Side-chain swaps in a nanobody against a bacterial repeat domain-containing protein

The site on this bacterial repeat domain-containing protein posed a mixed chemical problem. It offered a strand edge with backbone groups available for hydrogen bonding, beside hydrophobic side chains and scattered charges, so a binder had to accommodate all of them at once. All structures and binding outcomes here were computed, and none was measured in an assay.

Target sequence: MVLAALLVIVASAACDNGPMEAGERGHDESGEESNASLTKTDVFDQTRGGARLILRWNETEQAFVGTAENVTSGVIRRVRVEVHLSNGTELGPTTPTDLASGESMPVRLDARGQVFDRWSAHAEVG

Starting nanobody: QVQLVESGGGLVQAGGSLRLSCAASGFTISVWRMEWYRQAPGKEREGVARSSGNGHGTRYADSVKGRFTISRDNAKNTVYLQMNSLKPEDTAVYYCNVGVFGYGGGAYDYWGQGTQVTVSA

Modelled complex:
Amino acid sequence: MVLAALLVIVASAACDNGPMEAGERGHDESGEESNASLTKTDVFDQTRGGARLILRWNETEQAFVGTAENVTSGVIRRVRVEVHLSNGTELGPTTPTDLASGESMPVRLDARGQVFDRWSAHAEVG
Amino acid sequence: QVQLVESGGGLVQAGGSLRLSCAASGFTISVWRMEWYRQAPGKEREGVARSSGNGHGTRYADSVKGRFTISRDNAKNTVYLQMNSLKPEDTAVYYCNVGVFGYGGGAYDYWGQGTQVTVSA
């Protein structure tokens, strides 16, 4: 019983020592997958390294559209954004840019011509 | 769709002043990084001034420090470039732009037509 992880590598370290049998309570694979897991109606909203990325698919524009914000009190260096599509395509990374404290910038990654049903995103820093 | 319209250029004698305007539509400028660039004939476009969102500061090219001032009026959704002590070398088409995390076509096409500044000796 392997659920929730795209390619599930069962963690050798026990995360849950409950009495779950095969097919009952397995390892919880609800964690972040490295492959695309969001649908075209989902919103990505996560903060990494102080950069909060909000991103969603825009069907009319055929693009991922949103914002990246520095939610810290310092400068974040070399912020960049990328999207992974379920068809194996990677969009980005965008050109690295510093963000001053509290600064936001729009995000737009064009996916015109791509055929996919799921996606994931992340902001990288440093 | 984001649109930026520059205005306020013209012909001015050296030592004079001009104020350029950049009217934005399709987004609210208050949190966005807004930039002025210029392009002289035969040269590549170069950055002139930058205003970080939420009042987090400004930066200037060395060639314009002390003479140019970027500012914004969020109520009018407009960014300004006050240019004082103009020199013939400031002659260029001036453009504003918004900083963006972009990839692919369309996402980088926020450039307007610009406004011509000509400084006569």

Numbering is sequential along each chain rather than by an antibody scheme, and every swap is in the binder. In the starting model, CDR3 paired with a target strand through the backbones of Phe101 and Tyr103. In CDR1, Val31 hydrogen-bonded to target Ser104 and Arg33 formed a salt bridge with target Glu103, while CDR2 reached target Ser101 and Gly102.

Under Asn54Ser, Val100Met and Gly106Trp, predicted affinity fell steeply from that of the starting parent sequence. Asn54 in CDR2 had hydrogen-bonded to the backbone of target Gly102. In CDR3, Val100 had rested on target Pro106, and Gly106 had grazed target Arg108. The mutant could not be placed reliably, so a shortened polar side chain and added bulk both remained suspects.

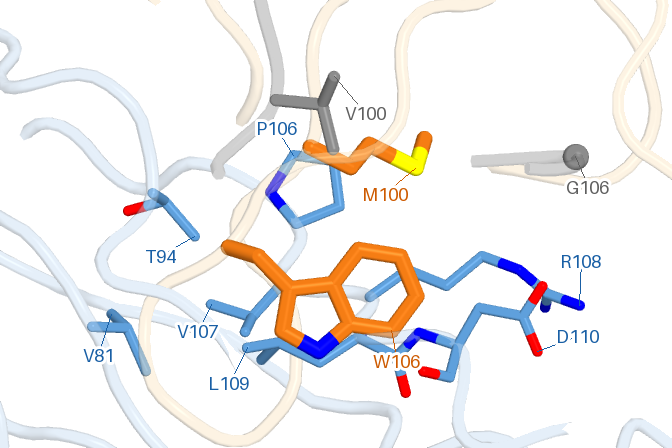
Val100Met and Gly106Trp laid onto the parent's pose near target Pro106 and Arg108, with old side chains gray, new ones orange and target residues blue. Each close-up shows one of several predicted models, with close polar atoms joined by dashes; some don't hold up in repeat predictions, and the text doesn't count them.

For the binder carrying Phe101Val and Gly102Asp, modelled association was strongly disfavored relative to the parent sequence. Phe101 had lain in a largely hydrophobic patch including target Ala68, Val79, Val81, Met105 and Val107, while binder Gly102 had skimmed target Thr94 and Arg108. No credible complex emerged. Valine may have filled too little space, or the neighboring aspartate may have been unwelcome.

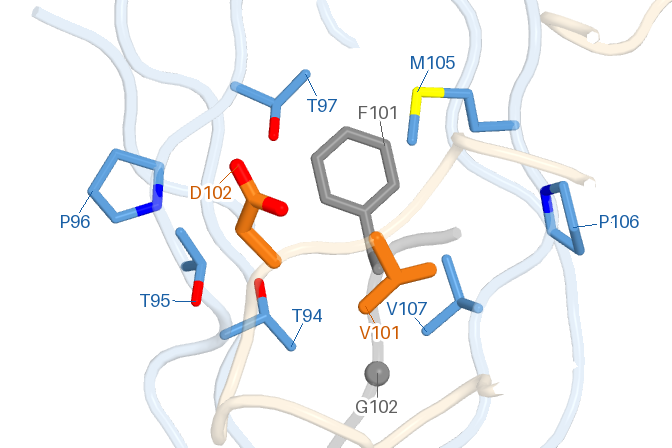
Phe101Val and Gly102Asp laid onto the parent's pose near target Thr94, Met105 and Val107.

The Phe101Tyr and Gly105Arg mutant performed far worse than the parent sequence in the prediction. Tyrosine brought a hydroxyl to that same patch, and arginine replaced a CDR3 glycine that had brushed target Arg108 and Asp110. With no dependable pose, a buried hydroxyl or a crowded loop could only be guessed at.

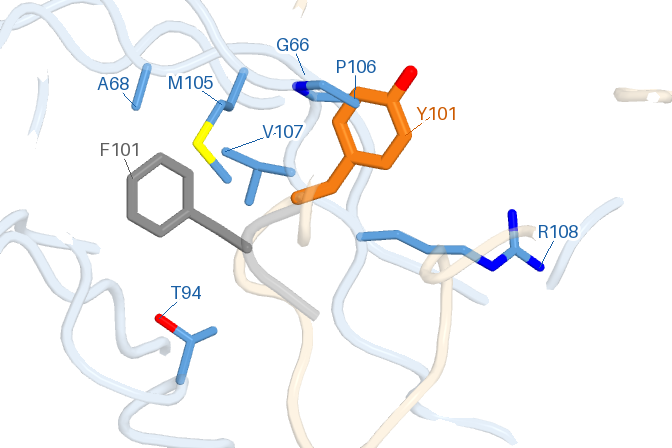
Phe101Tyr laid onto the parent's pose near target Ala68, Met105 and Val107.

Under Val31Trp alone, computed affinity dropped sharply. Val31 had packed against target Ser104 and shared a backbone hydrogen bond with it. The mutant had no well-defined binding position, which suggested that an indole ring was too bulky for this part of CDR1.

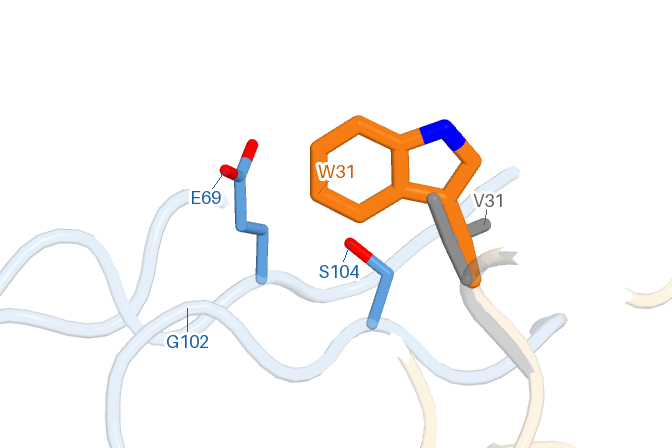
Val31Trp laid onto the parent's pose near target Glu69, Gly102 and Ser104.

With Val100Asp and Ala107Trp, predicted association was heavily disfavored. Aspartate put a charge where valine had met the nonpolar ring of target Pro106, and tryptophan replaced a small CDR3 residue at the fringe of target Arg108. Either could explain why the complex became uncertain, and the starting parent sequence stayed in place.

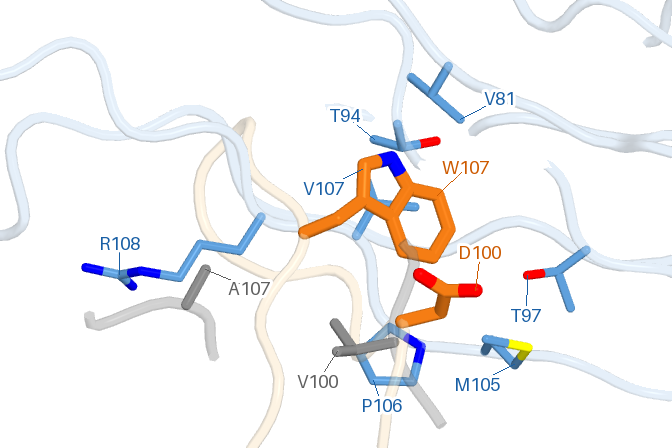
Val100Asp and Ala107Trp laid onto the parent's pose near target Pro106, Val107 and Arg108.

The Gly99Pro and Tyr103His mutant performed better in the model and became the parent sequence. Gly99 in CDR3 had only skimmed target Met105 and Pro106, whereas proline packed on Met105 and may have stiffened the loop. His103 kept tyrosine's contact with target Leu109 but lost those with Leu91 and Gly92, along with the backbone bonds to Arg108 and Asp110.

The binder also shifted, gaining backbone hydrogen bonds from its Gly53 to target Glu103 and from its Gly102 to target Thr95. Phe101 gave up target Val81 and picked up packing on Pro106. Neither swap could be credited alone.

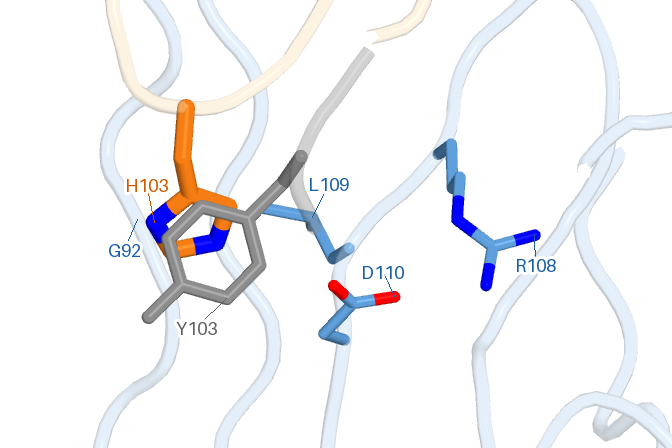
Tyr103His near target Gly92, Arg108, Leu109 and Asp110, with the old binder laid onto the new pose.

Under Tyr110Leu, predicted affinity moved downward, and the swap was dropped. Tyr110, at the end of CDR3, had packed on target Pro106, while leucine instead met Leu3 near the target's N terminus. The binder moved and lost its Gly53 bond to target Glu103. Aromatic rings pack well against proline, so the tyrosine probably helped hold the orientation.

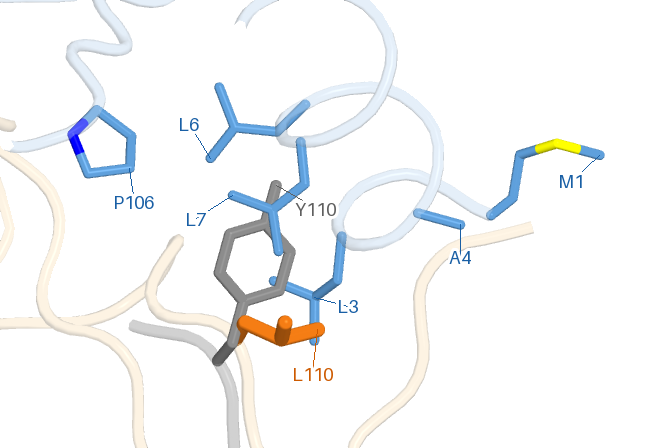
Tyr110Leu near target Leu3 and Pro106.

For the binder carrying Gly102Ser, His103Ser and Gly104Asp, computed association was favored, and all these CDR3 swaps entered the parent sequence. Ser102 kept the backbone bond to target Thr95. Ser103 traded histidine's packing on target Leu109 for glancing contacts with it and the Gly92 to Thr94 stretch, and position 104 had no lasting contact before or after. The pose changed, but the contacts did not explain the gain. Replacing glycines may have made the loop less floppy.

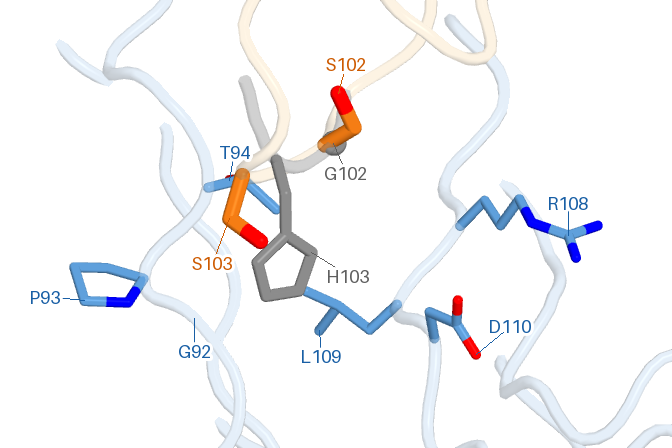
Gly102Ser and His103Ser near target Gly92, Pro93, Thr94 and Leu109.

The Gly53Leu, Val100Leu and Tyr108Ala mutant was predicted to perform worse than the parent sequence. Leu53 in CDR2 packed on target Gly102 and Glu103 but lost glycine's backbone bond to Glu103. Leu100 kept target Pro106 and lost Val107. In CDR3, Tyr108 had packed on target Arg108 and hydrogen-bonded to Asp110, whereas alanine only grazed the arginine. Asn54 also lost its hydrogen bond, and Phe101 its packing on target Pro106. The new packing apparently did not repay these losses.

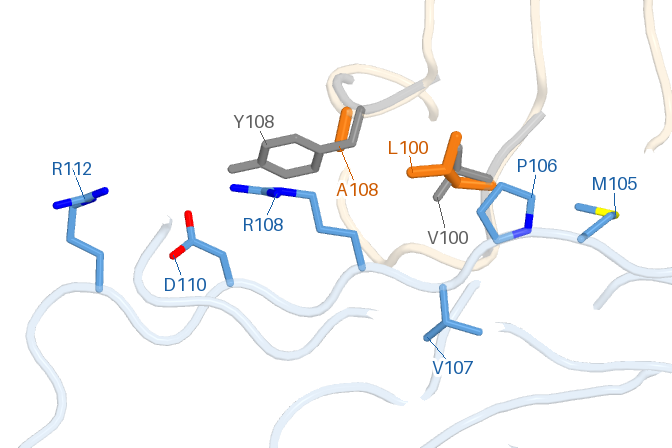
Val100Leu and Tyr108Ala near target Pro106, Val107, Arg108 and Asp110.

Under Phe101Ile alone, modelled affinity moved upward, and the swap joined the parent sequence. Isoleucine kept the backbone bonds to target Pro106 and Arg108 and the packing on Thr94, Thr97, Met105 and Val107. It gave up packing on target Ala68, Val79, Leu99 and Pro106, and as the binder shifted, Asn54 and Tyr108 lost their hydrogen bonds.

The gain therefore did not come from more contacts. Beta-branched isoleucine favors strand geometry and may have fitted the patch more comfortably. Branching alone was no guarantee, since valine had fared badly here, although alongside Gly102Asp and in an earlier parent.

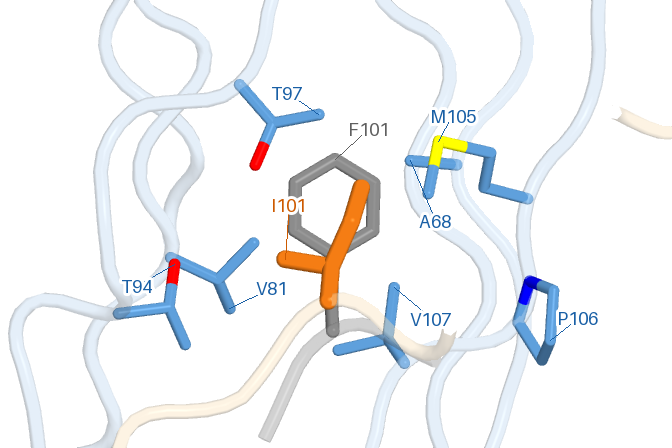
Phe101Ile near target Thr94, Thr97, Met105 and Val107, with the old binder laid onto the new pose.

With Val100Trp and Ile101Trp, predicted association was strongly disfavored relative to the parent sequence. Val100 had by then packed along target Pro106 to Arg108, with Ile101 bonded to the same strand. The mutant yielded no trustworthy arrangement, plausibly because adjacent indoles kept the backbones apart.

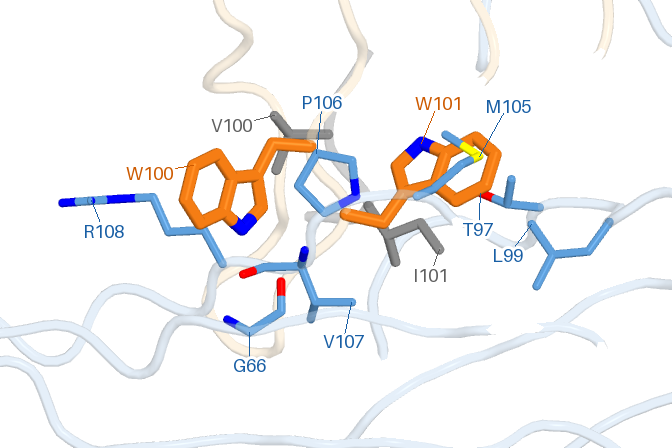
Val100Trp and Ile101Trp laid onto the parent's pose near target Met105, Pro106, Val107 and Arg108.

The Gly47Arg, Pro99Gln and Tyr108Phe mutant performed far worse in the calculation. Framework Gly47 had made no persistent target contact, while Pro99 had packed on target Met105 and Tyr108 on target Arg108. The mutant's position was unresolved. Losing proline's rigidity was one possible cause, but a framework disturbance or the missing hydroxyl could not be excluded.

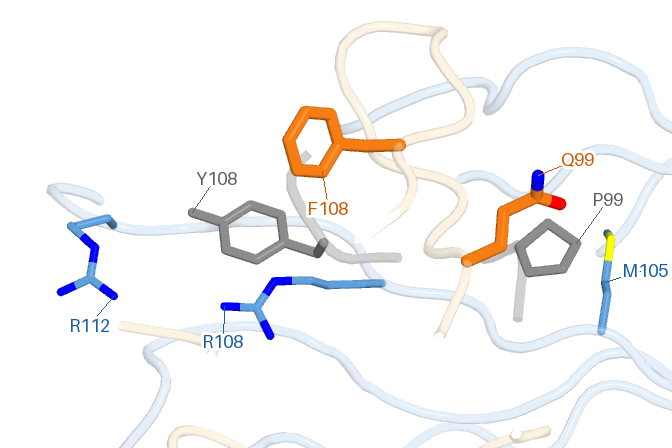
Pro99Gln and Tyr108Phe near target Met105, Arg108 and Arg112.

Under Ile101Gly, Ser103Asp and Tyr108Phe, predicted affinity fell a long way. Gly101 kept the backbone bonds to target Pro106 and Arg108 but none of isoleucine's packing. Asp103 went beyond serine's light touches, hydrogen-bonding to the backbone of target Gly92 and packing on it and Leu109. Phe108 still lay on target Arg108. The binder shifted, and both Arg33 and Pro99 came off target Met105, so the loss of hydrophobic packing probably outweighed the new bond.

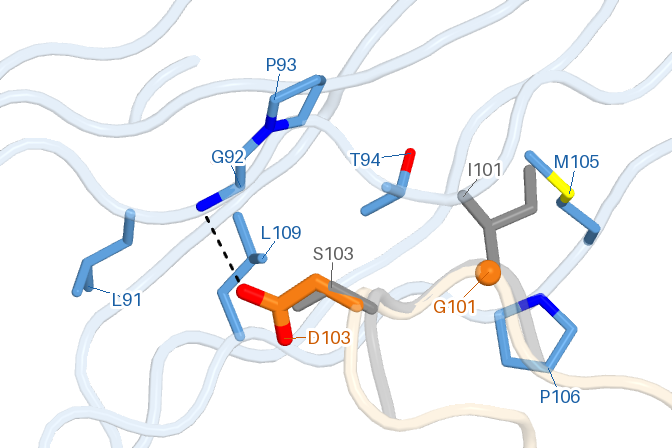
Ile101Gly and Ser103Asp near target Gly92, Thr94, Met105 and Leu109.

For the binder carrying Arg50Ala, Ile101Gly and Tyr108Phe, modelled association was also heavily disfavored. Position 50 in CDR2 had no stable target contact either way, Phe108 stayed on target Arg108, and Asn54 regained its bond to target Gly102. Again Gly101 kept only its backbone bonds, and Arg33 and Pro99 left target Met105. The repetition suggested that strand pairing needed a side chain at 101 to support it, although both mutants also carried Tyr108Phe.

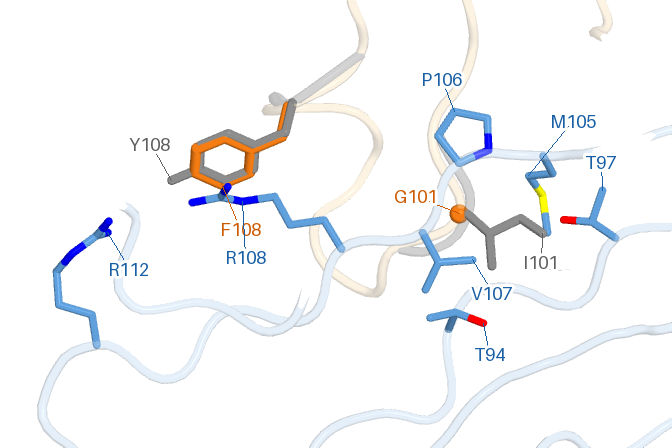
Ile101Gly and Tyr108Phe near target Thr94, Met105, Val107 and Arg108.

The Val31Leu mutant performed on par with the parent sequence in the prediction and was not carried forward. Leucine kept the backbone bond to target Ser104, and Tyr108 gained a hydrogen bond to target Arg112 without evident benefit. Position 31 seemed to work mainly through its backbone, accepting leucine here although tryptophan had been poorly tolerated earlier.

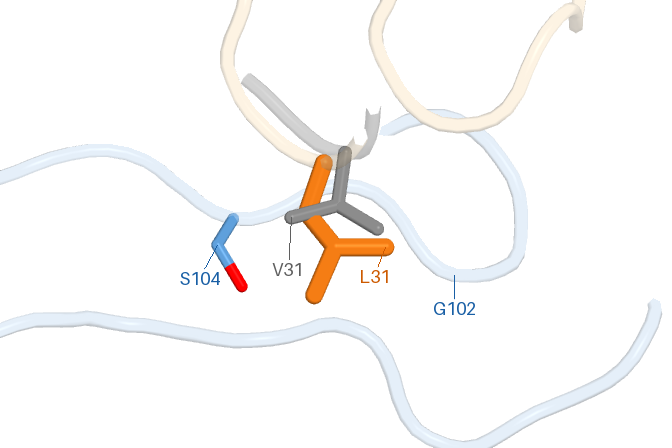
Val31Leu near target Gly102 and Ser104.

The best design overall was thus the one reached with Phe101Ile, which also carried Gly99Pro, Gly102Ser, Tyr103Ser and Gly104Asp. It was predicted to bind far better than the starting nanobody, with a confidently modelled interface.

Final nanobody: QVQLVESGGGLVQAGGSLRLSCAASGFTISVWRMEWYRQAPGKEREGVARSSGNGHGTRYADSVKGRFTISRDNAKNTVYLQMNSLKPEDTAVYYCNVPVISSDGGAYDYWGQGTQVTVSA

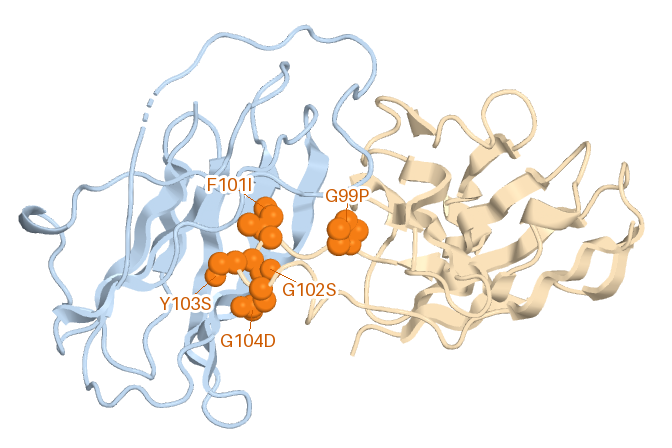
The whole final complex, with the target pale blue, the binder pale orange and side chains that differ from the start as orange spheres.

For this target, the predictions favored a CDR3 whose residue 101 paired with the backbone of target Pro106 and Arg108 while setting a hydrophobic side chain, isoleucine above all, against target Met105 and Val107. The preferred neighbors were proline at 99, valine at 100, and serines at 102 and 103 beside the target's Thr95 loop, though these were only tested in combinations. Tyr110 covered target Pro106, and Tyr108 lay on target Arg108. Further along, the favored design kept a medium aliphatic residue at 31, the Arg33 salt bridge and Gly53 backbone bond to target Glu103, and His56 against target Ser101.

The predictions argued most directly against tryptophan at 31 and leucine at 110. With less certainty, because other swaps came along, they also disfavored emptying position 101, giving it tyrosine or tryptophan, and putting bulk or charge at 100.